# Nanobody mutations at a helical site on an ester cyclase

A surface that mixes leucines with charged and amide side chains poses a chemical problem: a binder must cover hydrocarbon while compensating the polar groups it shields from water. The target here, an ester cyclase from Actinomycetota, presents such a surface. All structures and binding outcomes below come from computational prediction, with no experimental measurement.

Target sequence: MNSVSERNKHKVRLFVEAVWNQGQLELVDELVAADYIGRVGCAHPGIRGPRGVRQFVASRRRTHPGLYIRIEDQIAEEDRVVTRWQATTSESAGRPPGAPPGAVRCCEGISIVRLIAGKQVDSHTQYSDLTSASAGRSPRSYPGTAGRVRGAQPLATHSPEE

Starting nanobody: QVQLQESGGGLVQAGGSLRLSCAASGTTEIINLMGWYRQAPGKEREFVATILDDGSTLYADSVKGRFTISRDNAKNTVYLQMNSLKPEDTAVYYCAVSLPGRRGFSYWGQGTQVTVSS

Predicted complex (target, then binder):
């Protein structure tokens, strides 16, 4: 539990919970390096630095009420952490009358994050949009269009796609 | 509905130690994120330390190595052990917590004064 890899996993978990799930954007400067670059798929330009991360997370949380990221798995080696995650949201603000409580839109993805001295210095994320609650994954093969975020900026770290 | 009660503040000489406590009540859920912030006169409130329910911690650079955050999940209580205190640590210290899941907002305590004399 005291290896660099284990400490890096814990830093990534803390980032997901505190910043994405709880919205404590003031913590981004302590978790993300000044020269950070995050990328989502082939999208450019990347998300840069703590300010870019704060802006991206704030935007996604505003447009997706109830956004929550669950970490499904983590693997770490040396300075990298790979996190497999699922994101759920309740579109409660736009829910039709009579819709079941807790209707959930799901996304899933994998983020690879590199850390130096406990701060994220870069990330790459690939994701898929699970277009309905509890639905199976798209049958699309890689590098299909599944999971692409139309018009969205790349994610800052192992954050959910838009 | 969540109520926070801080304790443990006071006056201490530079180089001394204090331990702050903050107990959360008004919820049956385990609070997932707990932390400490501080505000000195004439300054903005600043982050000190936070701890996740899995034990993961984060510290402000100004307190690393001197302060230790810990929690007791059964009591929904967070602690801040402050060692090697400096006059620059003088501030009102606030406990803050966040509930898991859908809420995404923080509750704050009333604050406890810590004064470090030179």
């Amino acid at each position: 539990m005291n290896s660099v890899s284990e400490r890096n996993k814990h830093k990534v978990r803390l980032f997901v919970e505190a910043v994405w799930n709880q919205g404590q954007l003031e913590l981004v400067d302590e978790l993300v390096a000044a020269d950070y670059i995050g990328r989502v798929g082939c999208a450019h330009p990347g998300i840069r630095g703590p300010r870019g991360v704060r802006q991206f997370v704030a935007s996604r949380r505003r447009t997706h009420p109830g956004l929550y990221i669950r970490i499904e798995d983590q693997i770490a080696e040396e300075d990298r952490v790979v996190t497999r995650w699922q994101a759920t949201t309740s579109e409660s603000a736009g829910r039709p009358p009579g819709a079941p409580p807790g209707a959930v839109r799901c996304c899933e993805g994998i983020s690879i994050v590199r850390l130096i001295a406990g701060k994220q210095v870069d990330s790459h994320t690939q994701y898929s949009d699970l277009t309905s609650a509890s639905a199976g994954r798209s049958p699309r093969s890689y590098p299909g269009t599944a999971g692409r975020v139309r018009g969205a900026q790349p994610l800052a770290t192992h954050s959910p796609e838009e | 509905q969540v109520q926070l009660q801080e304790s443990g503040g006071g006056l201490v000489q530079a180089g001394g130690s204090l331990r702050l406590s903050c107990a959360a009540s008004g919820t049956t859920e385990i609070i997932n994120l707990m932390g400490w912030y501080r505000q000195a006169p004439g300054k903005e409130r600043e982050f000190v330390a936070t701890i996740l329910d899995d034990g993961s911690t984060l510290y402000a650079d100004s307190v690393k190595g001197r302060f230790t955050i810990s929690r007791d999940n059964a009591k929904n209580t967070v602690y801040l052990q402050m060692n090697s205190l400096k006059p620059e640590d003088t501030a009102v210290y606030y406990c803050a917590v966040s509930l898991p899941g859908r809420r995404g907002f923080s509750y704050w305590g009333q604050g406890t004064q810590v004064t470090v004399s030179s």

Residues are numbered sequentially along each chain, without an antibody numbering scheme. Every mutation is in the binder, and each trial is made from and compared with the running best.

## Trial 1: leucine 52 to arginine

Leu52, in the CDR2 loop, rests against target Arg13 and Glu17. With arginine there, predicted affinity falls sharply. No reliable binding pose emerges, possibly because repulsion from target Arg13 outweighs any attraction to Glu17.

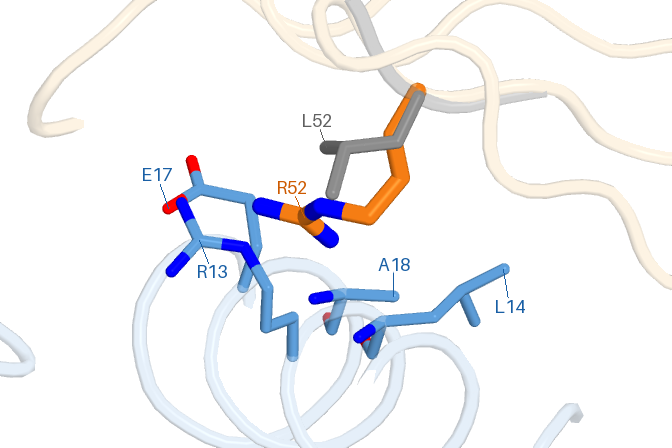
Leucine 52 to arginine, overlaid on the earlier pose, with the old side chain gray, the new one orange, and target Arg13, Leu14, Glu17 and Ala18 blue. These views use one predicted model apiece and draw its polar contacts as dashes; only those that persist from model to model count as bonds in the text.

## Trial 2: leucine 52 to tyrosine

Tyrosine replaces the same leucine beside target Arg13 and Glu17. This variant is a far poorer predicted binder, and its placement is also uncertain. Both replacements are larger and more polar than leucine, suggesting a preference for a compact aliphatic group.

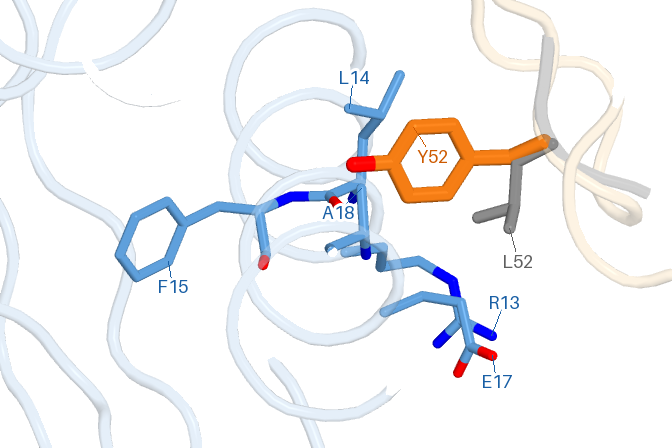
Leucine 52 to tyrosine, overlaid on the earlier pose near target Arg13, Leu14 and Glu17.

## Trial 3: serine 106 to aspartate

Ser106, in CDR3, has no persistent contact with the target. Predicted affinity falls with aspartate, which also finds no steady partner, while binder Asn32 stops packing against target Glu17. The local contacts do not explain the decline.

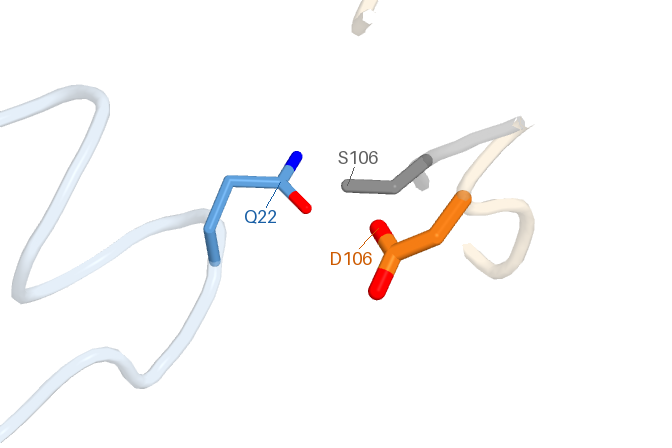
Serine 106 to aspartate near target Gln22, with the old binder overlaid on the new pose.

## Trial 4: leucine 58 to valine

Leu58, in CDR2, lies against target Leu14, Leu27, Glu30 and Leu31. The valine variant is a better predicted binder and becomes the running best. Val58 keeps these partners except Leu27, and binder Leu33 gains contact with target Gln22. A shorter side chain may let the surfaces settle closer together.

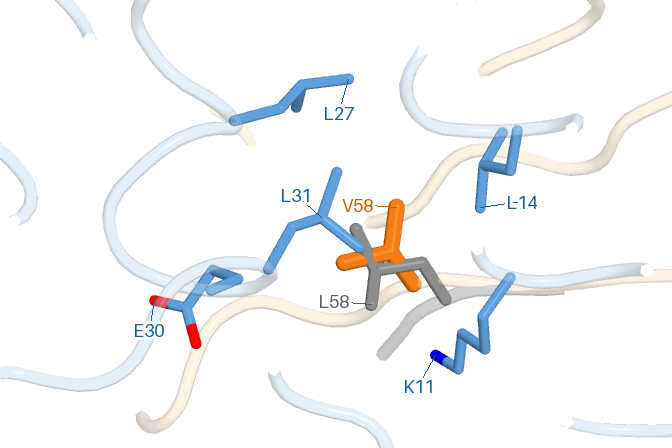
Leucine 58 to valine among target Leu14, Leu27, Glu30 and Leu31.

## Trial 5: arginine 102 to serine and glycine 104 to lysine

Both original CDR3 residues form backbone hydrogen bonds with target Gln22. Predicted affinity rises, and both mutations are carried forward. Ser102 and Lys104 still bond to Gln22, while binder Arg103 gains hydrogen bonds with target Arg61 and the backbone of Leu67. The loop may be better seated, though neither mutation can be credited alone.

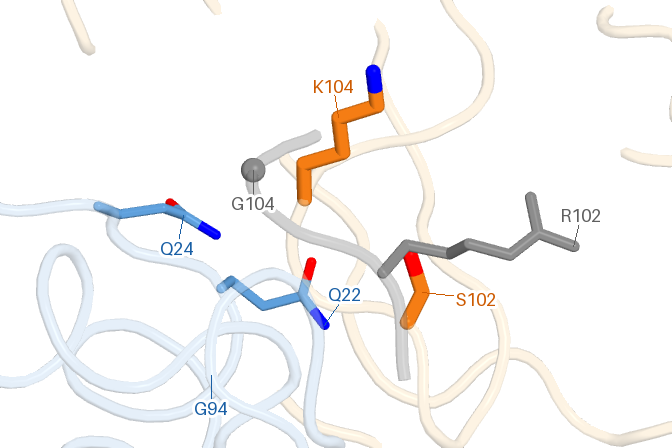
Arginine 102 to serine and glycine 104 to lysine, near target Gln22 and Gln24.

## Trial 6: serine 56 to threonine and valine 58 to isoleucine

Ser56, in CDR2, touches target His10 and Leu14 and hydrogen bonds to the His10 backbone. Val58 now meets target Leu14, Leu27, Glu30 and Leu31. Predicted affinity falls steeply. Thr56 lacks the hydrogen bond, Ile58 misses Leu27, and binder Asp54 leaves target His10, although binder Tyr37 gains packing against target Glu26. The added methyl groups may crowd a close fit.

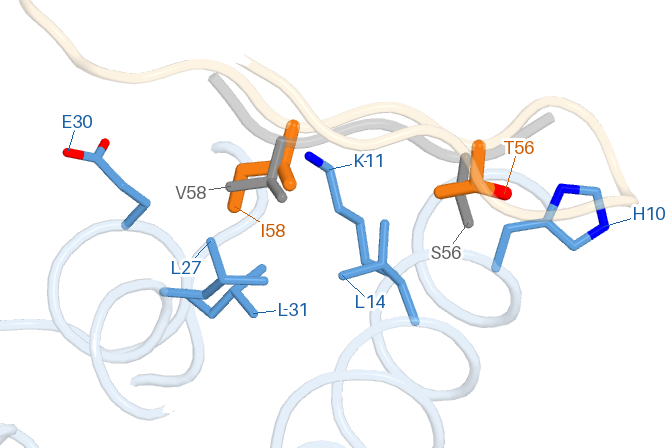
Serine 56 to threonine and valine 58 to isoleucine, near target His10, Leu14 and Leu31.

## Trial 7: aspartate 54 to tyrosine

Asp54, in CDR2, contacts target His10 and forms a salt bridge with Arg13. Tyrosine makes a much poorer predicted binder. It lies against Arg13 without pairing its charge, and binder Ser56 loses its hydrogen bond. These losses probably outweigh a new bond between binder Ser98 and target Gln22.

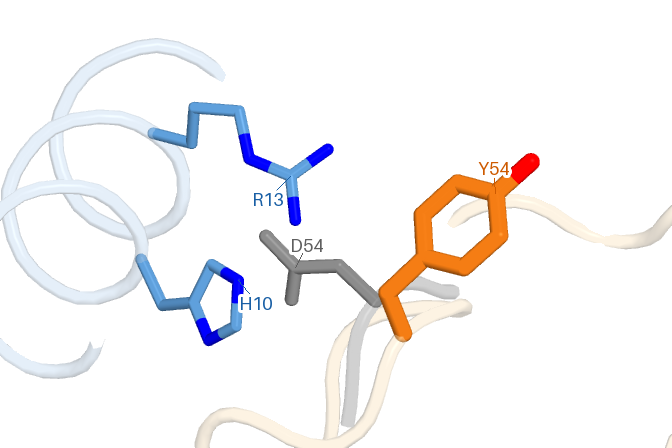
Aspartate 54 to tyrosine beside target His10 and Arg13.

## Trial 8: aspartate 54 to serine

A small hydroxyl side chain replaces the carboxylate paired with target Arg13. Predicted affinity falls a long way, and no dependable pose is found. With both large and small neutral residues faring badly, the negative charge seems important.

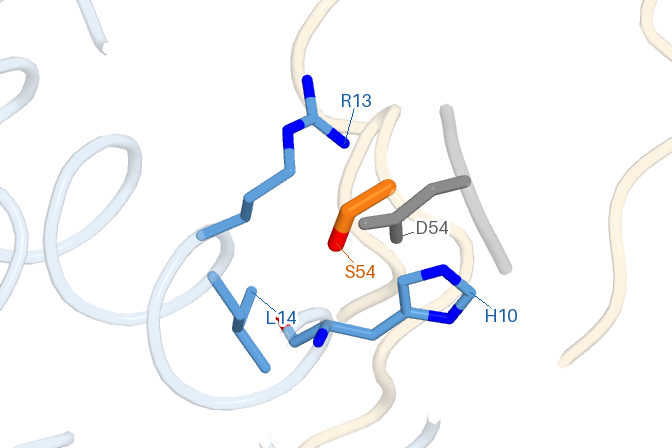
Aspartate 54 to serine, overlaid on the earlier pose near target His10, Arg13 and Leu14.

## Trial 9: serine 56 to alanine and glycine 101 to arginine

Ser56 bonds to the target His10 backbone, while Gly101 in CDR3 grazes target Tyr68. Predicted affinity is essentially unchanged, and neither mutation is kept. Ala56 retains packing against target His10 and Leu14, and Arg101 meets Tyr68 through packing and a backbone hydrogen bond. Either the serine hydroxyl is dispensable or the changes offset each other.

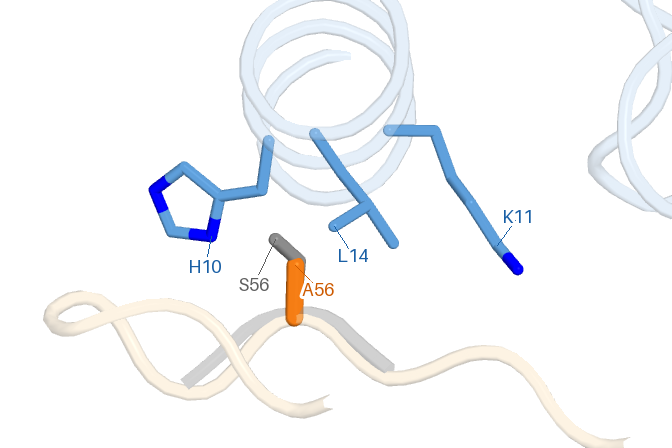
Serine 56 to alanine beside target His10, Lys11 and Leu14.

## Trial 10: asparagine 32 to serine and serine 56 to leucine

Asn32, in CDR1, hydrogen bonds to target Glu17, and Ser56 sits against target His10 and Leu14. The result is a far poorer predicted binder with no well-defined pose. Leucine may be too bulky at position 56, though shortening residue 32 could also contribute.

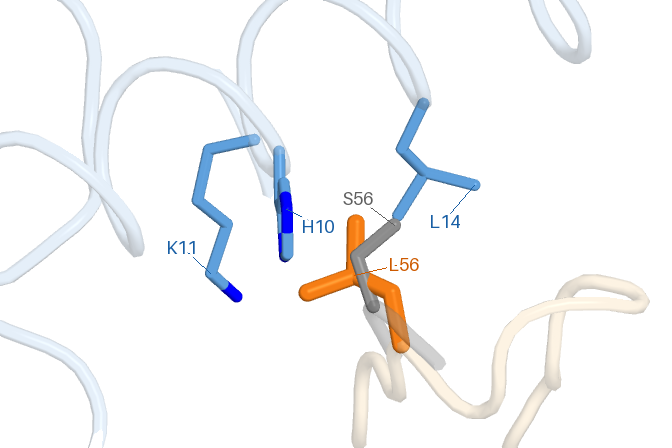
Serine 56 to leucine beside target His10, Lys11 and Leu14.

## Trial 11: asparagine 32 to leucine, serine 56 to alanine and phenylalanine 105 to tryptophan

Asn32 and Ser56 hydrogen bond to target Glu17 and His10, respectively. Phe105, in CDR3, touches target Gln24 and makes a backbone hydrogen bond with Gln22. Predicted affinity rises, so all three mutations enter the running best.

Leu32 rests on Glu17, Ala56 on His10 and Leu14, and Trp105 on Gln24, without the former hydrogen bonds. Binder Ser98 gains a bond to target Gln22, and binder Lys64 approaches the similarly charged target Lys119. Nonpolar packing may be worth more here than bonds that compete with water, but the individual contributions are unresolved.

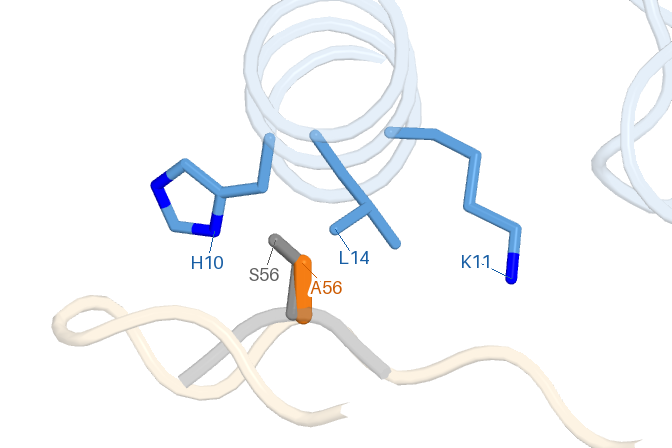
Serine 56 to alanine with target His10, Lys11 and Leu14.

## Trial 12: alanine 56 to proline, threonine 57 to alanine and serine 102 to tyrosine

Ala56 touches target His10 and Leu14, Thr57 makes a backbone hydrogen bond with target Lys11, and Ser102 bonds to target Gln22. Predicted affinity falls greatly. Ala57 preserves the backbone bond, but Pro56 loses Leu14 and Tyr102 only brushes Gln22. The salt bridge from binder Lys64 to target Glu30 also disappears. Proline may distort CDR2, or tyrosine may displace CDR3.

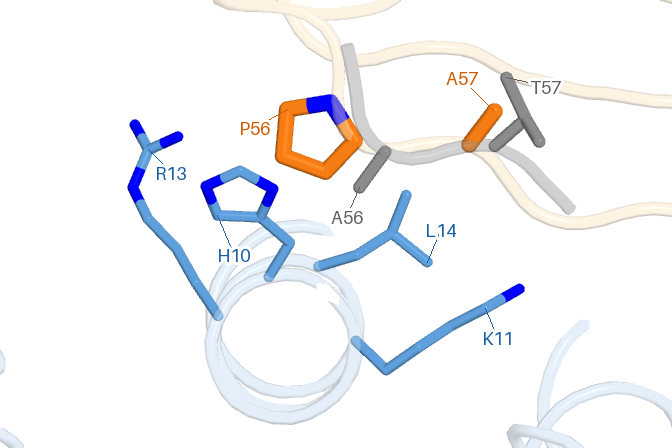
Alanine 56 to proline and threonine 57 to alanine, near target His10, Lys11 and Leu14.

## Trial 13: leucine 33 to aspartate, valine 58 to isoleucine and serine 98 to arginine

Leu33, in CDR1, covers target Glu17, Ala18 and Gln22. Val58 contacts target Leu14, Glu30 and Leu31, and Ser98 in CDR3 bonds to Gln22. This combination is a much poorer predicted binder and cannot be placed reliably. A carboxylate near Glu17 is a plausible cause, as is crowding by either larger residue.

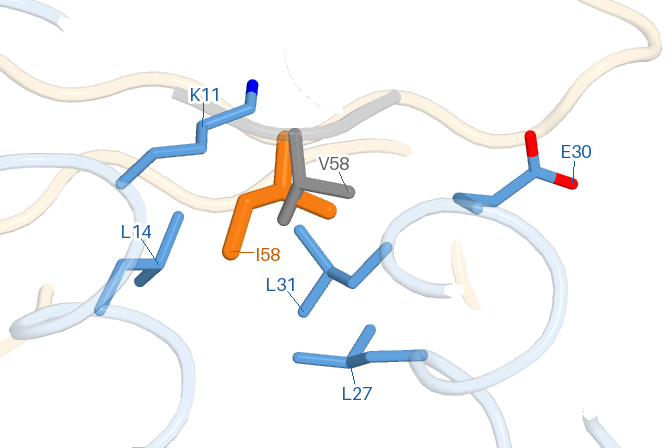
Valine 58 to isoleucine, overlaid on the earlier pose near target Leu14, Leu27, Glu30 and Leu31.

## Trial 14: leucine 32 to glutamine, aspartate 53 to tyrosine and threonine 57 to lysine

Leu32 lies on target Glu17, Asp53 in CDR2 forms a salt bridge with target Arg13, and Thr57 bonds to target Lys11. Predicted affinity falls sharply. Gln32 scarcely reaches Glu17 and Tyr53 has no lasting contact, while Lys57 keeps the backbone bond. Lost packing, lost charge pairing and added positive charge near Lys11 could all contribute.

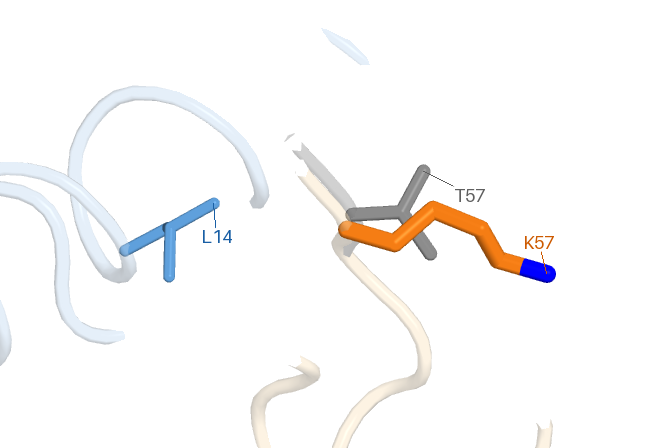
Threonine 57 to lysine near target Leu14.

## Trial 15: leucine 32 to tyrosine and lysine 104 to tyrosine

Leu32 contacts target Glu17, and Lys104 makes a backbone hydrogen bond with target Gln22. The two tyrosines give a far poorer predicted binder. Both interactions persist, so the contacts leave this outcome unexplained.

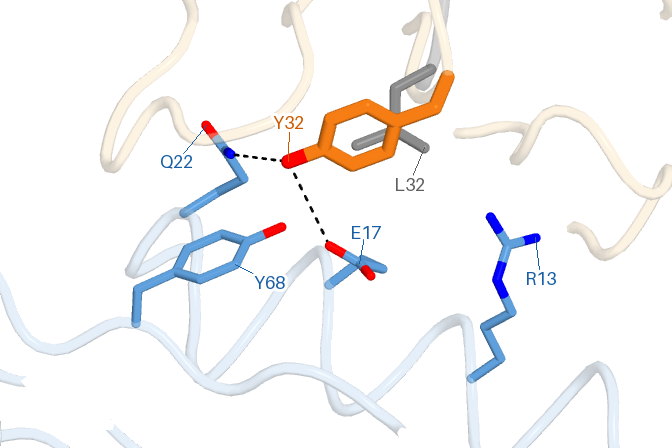
Leucine 32 to tyrosine near target Arg13, Glu17, Gln22 and Tyr68.

## Trial 16: leucine 33 to asparagine, aspartate 53 to glutamate and arginine 103 to asparagine

Leu33 covers target Glu17, Ala18 and Gln22, and Asp53 pairs with target Arg13. Arg103, close to the positive charge of target Arg61, touches Gly66 and bonds to the Pro65 and Leu67 backbones. Predicted affinity falls steeply.

Glu53 keeps the salt bridge, and Asn103 exchanges the Pro65 bond for a backbone bond with Arg61. Asn33 gives up the packing for a hydrogen bond to target Gln24, and binder Val58 loses target Leu31. Reduced nonpolar contact is a likely contributor.

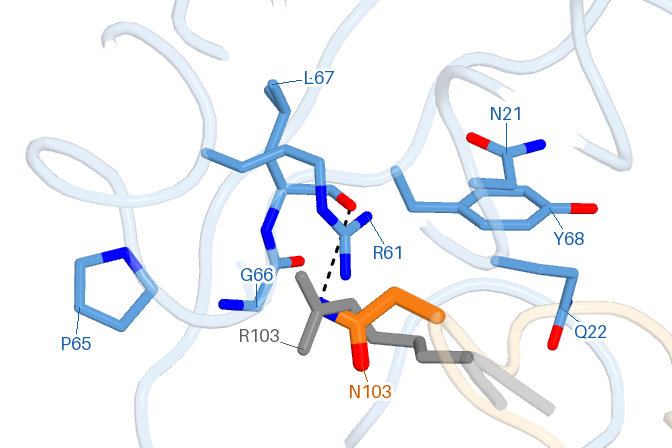
Arginine 103 to asparagine near target Arg61, Pro65, Gly66 and Leu67.

## Trial 17: leucine 33 to asparagine, glycine 101 to isoleucine and lysine 104 to asparagine

Leu33 spans target Glu17, Ala18 and Gln22, Gly101 skims target Tyr68, and Lys104 bonds to Gln22. The variant is a much poorer predicted binder, with an unresolved pose. Removing Leu33 may again matter, although replacing glycine could also restrict the shape of CDR3.

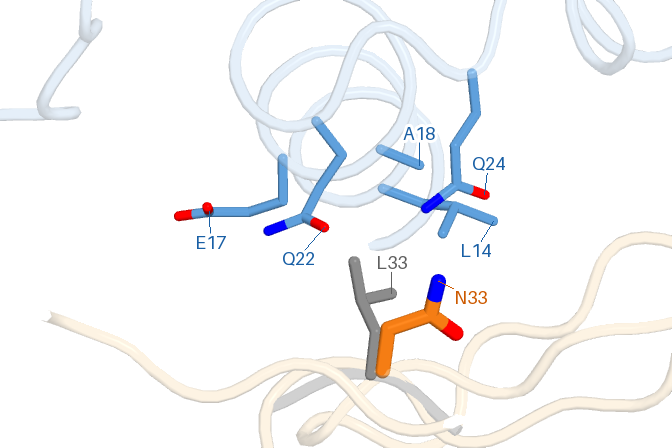
Leucine 33 to asparagine, overlaid on the earlier pose near target Glu17, Ala18 and Gln22.

## Trial 18: leucine 33 to threonine and alanine 56 to leucine

Leu33 rests on target Glu17, Ala18 and Gln22, and Ala56 on target His10 and Leu14. Predicted affinity falls greatly, and the binder shifts. Thr33 meets target Gln24 instead, Leu56 makes only glancing contacts, and binder Leu52 moves from target Arg13 and Glu17 to Leu27. Less packing at position 33 and more bulk at 56 may together dislodge the binder.

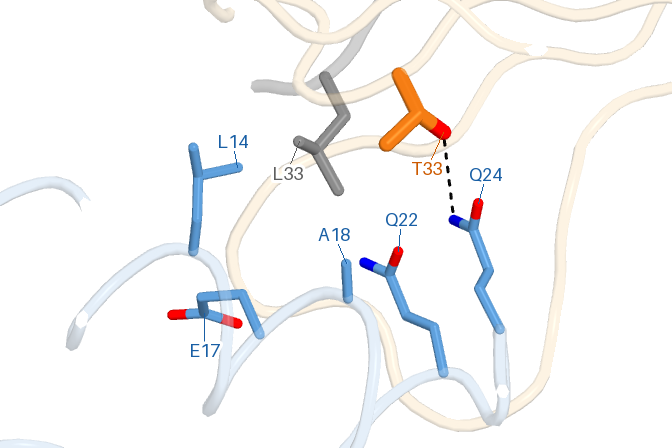
Leucine 33 to threonine near target Glu17, Ala18, Gln22 and Gln24.

## The resulting design and the site's preferences

The overall best design comes from trial 11 and is a far better predicted binder than the start, with a confidently modelled interface. It carries asparagine 32 to leucine, serine 56 to alanine, leucine 58 to valine, arginine 102 to serine, glycine 104 to lysine and phenylalanine 105 to tryptophan.

Final sequence: QVQLQESGGGLVQAGGSLRLSCAASGTTEIILLMGWYRQAPGKEREFVATILDDGATVYADSVKGRFTISRDNAKNTVYLQMNSLKPEDTAVYYCAVSLPGSRKWSYWGQGTQVTVSS

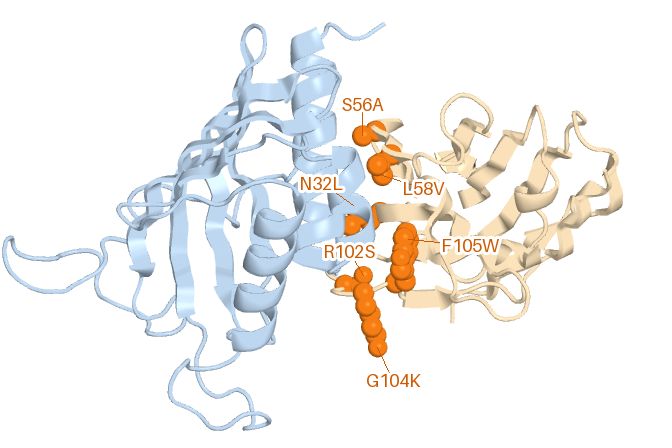
The final complex, with the target pale blue, the binder pale orange and side chains that differ from the start as orange spheres.

The predictions favor aliphatic side chains along the target helix bearing Leu14, Glu17 and Ala18: leucine at binder positions 32, 33 and 52, and valine at 58. Position 56 suits a small residue such as alanine or serine. Beside this nonpolar patch, binder Asp53 and Asp54 pair with target Arg13. CDR3 supplies hydrogen bonds to target Gln22 through Ser98, Ser102 and Lys104, and to the target loop at Pro65 and Leu67 through Arg103, while binder Trp105 covers target Gln24.

The evidence is most direct at binder positions 52, 54 and 58, which are each mutated alone. The predictions disfavor large polar residues at 52, loss of the negative charge at 54, and aspartate at 106. Less certainly, because these mutations come in combinations, they also argue against polar residues at 33, anything bulkier than serine at 56, and isoleucine at 58.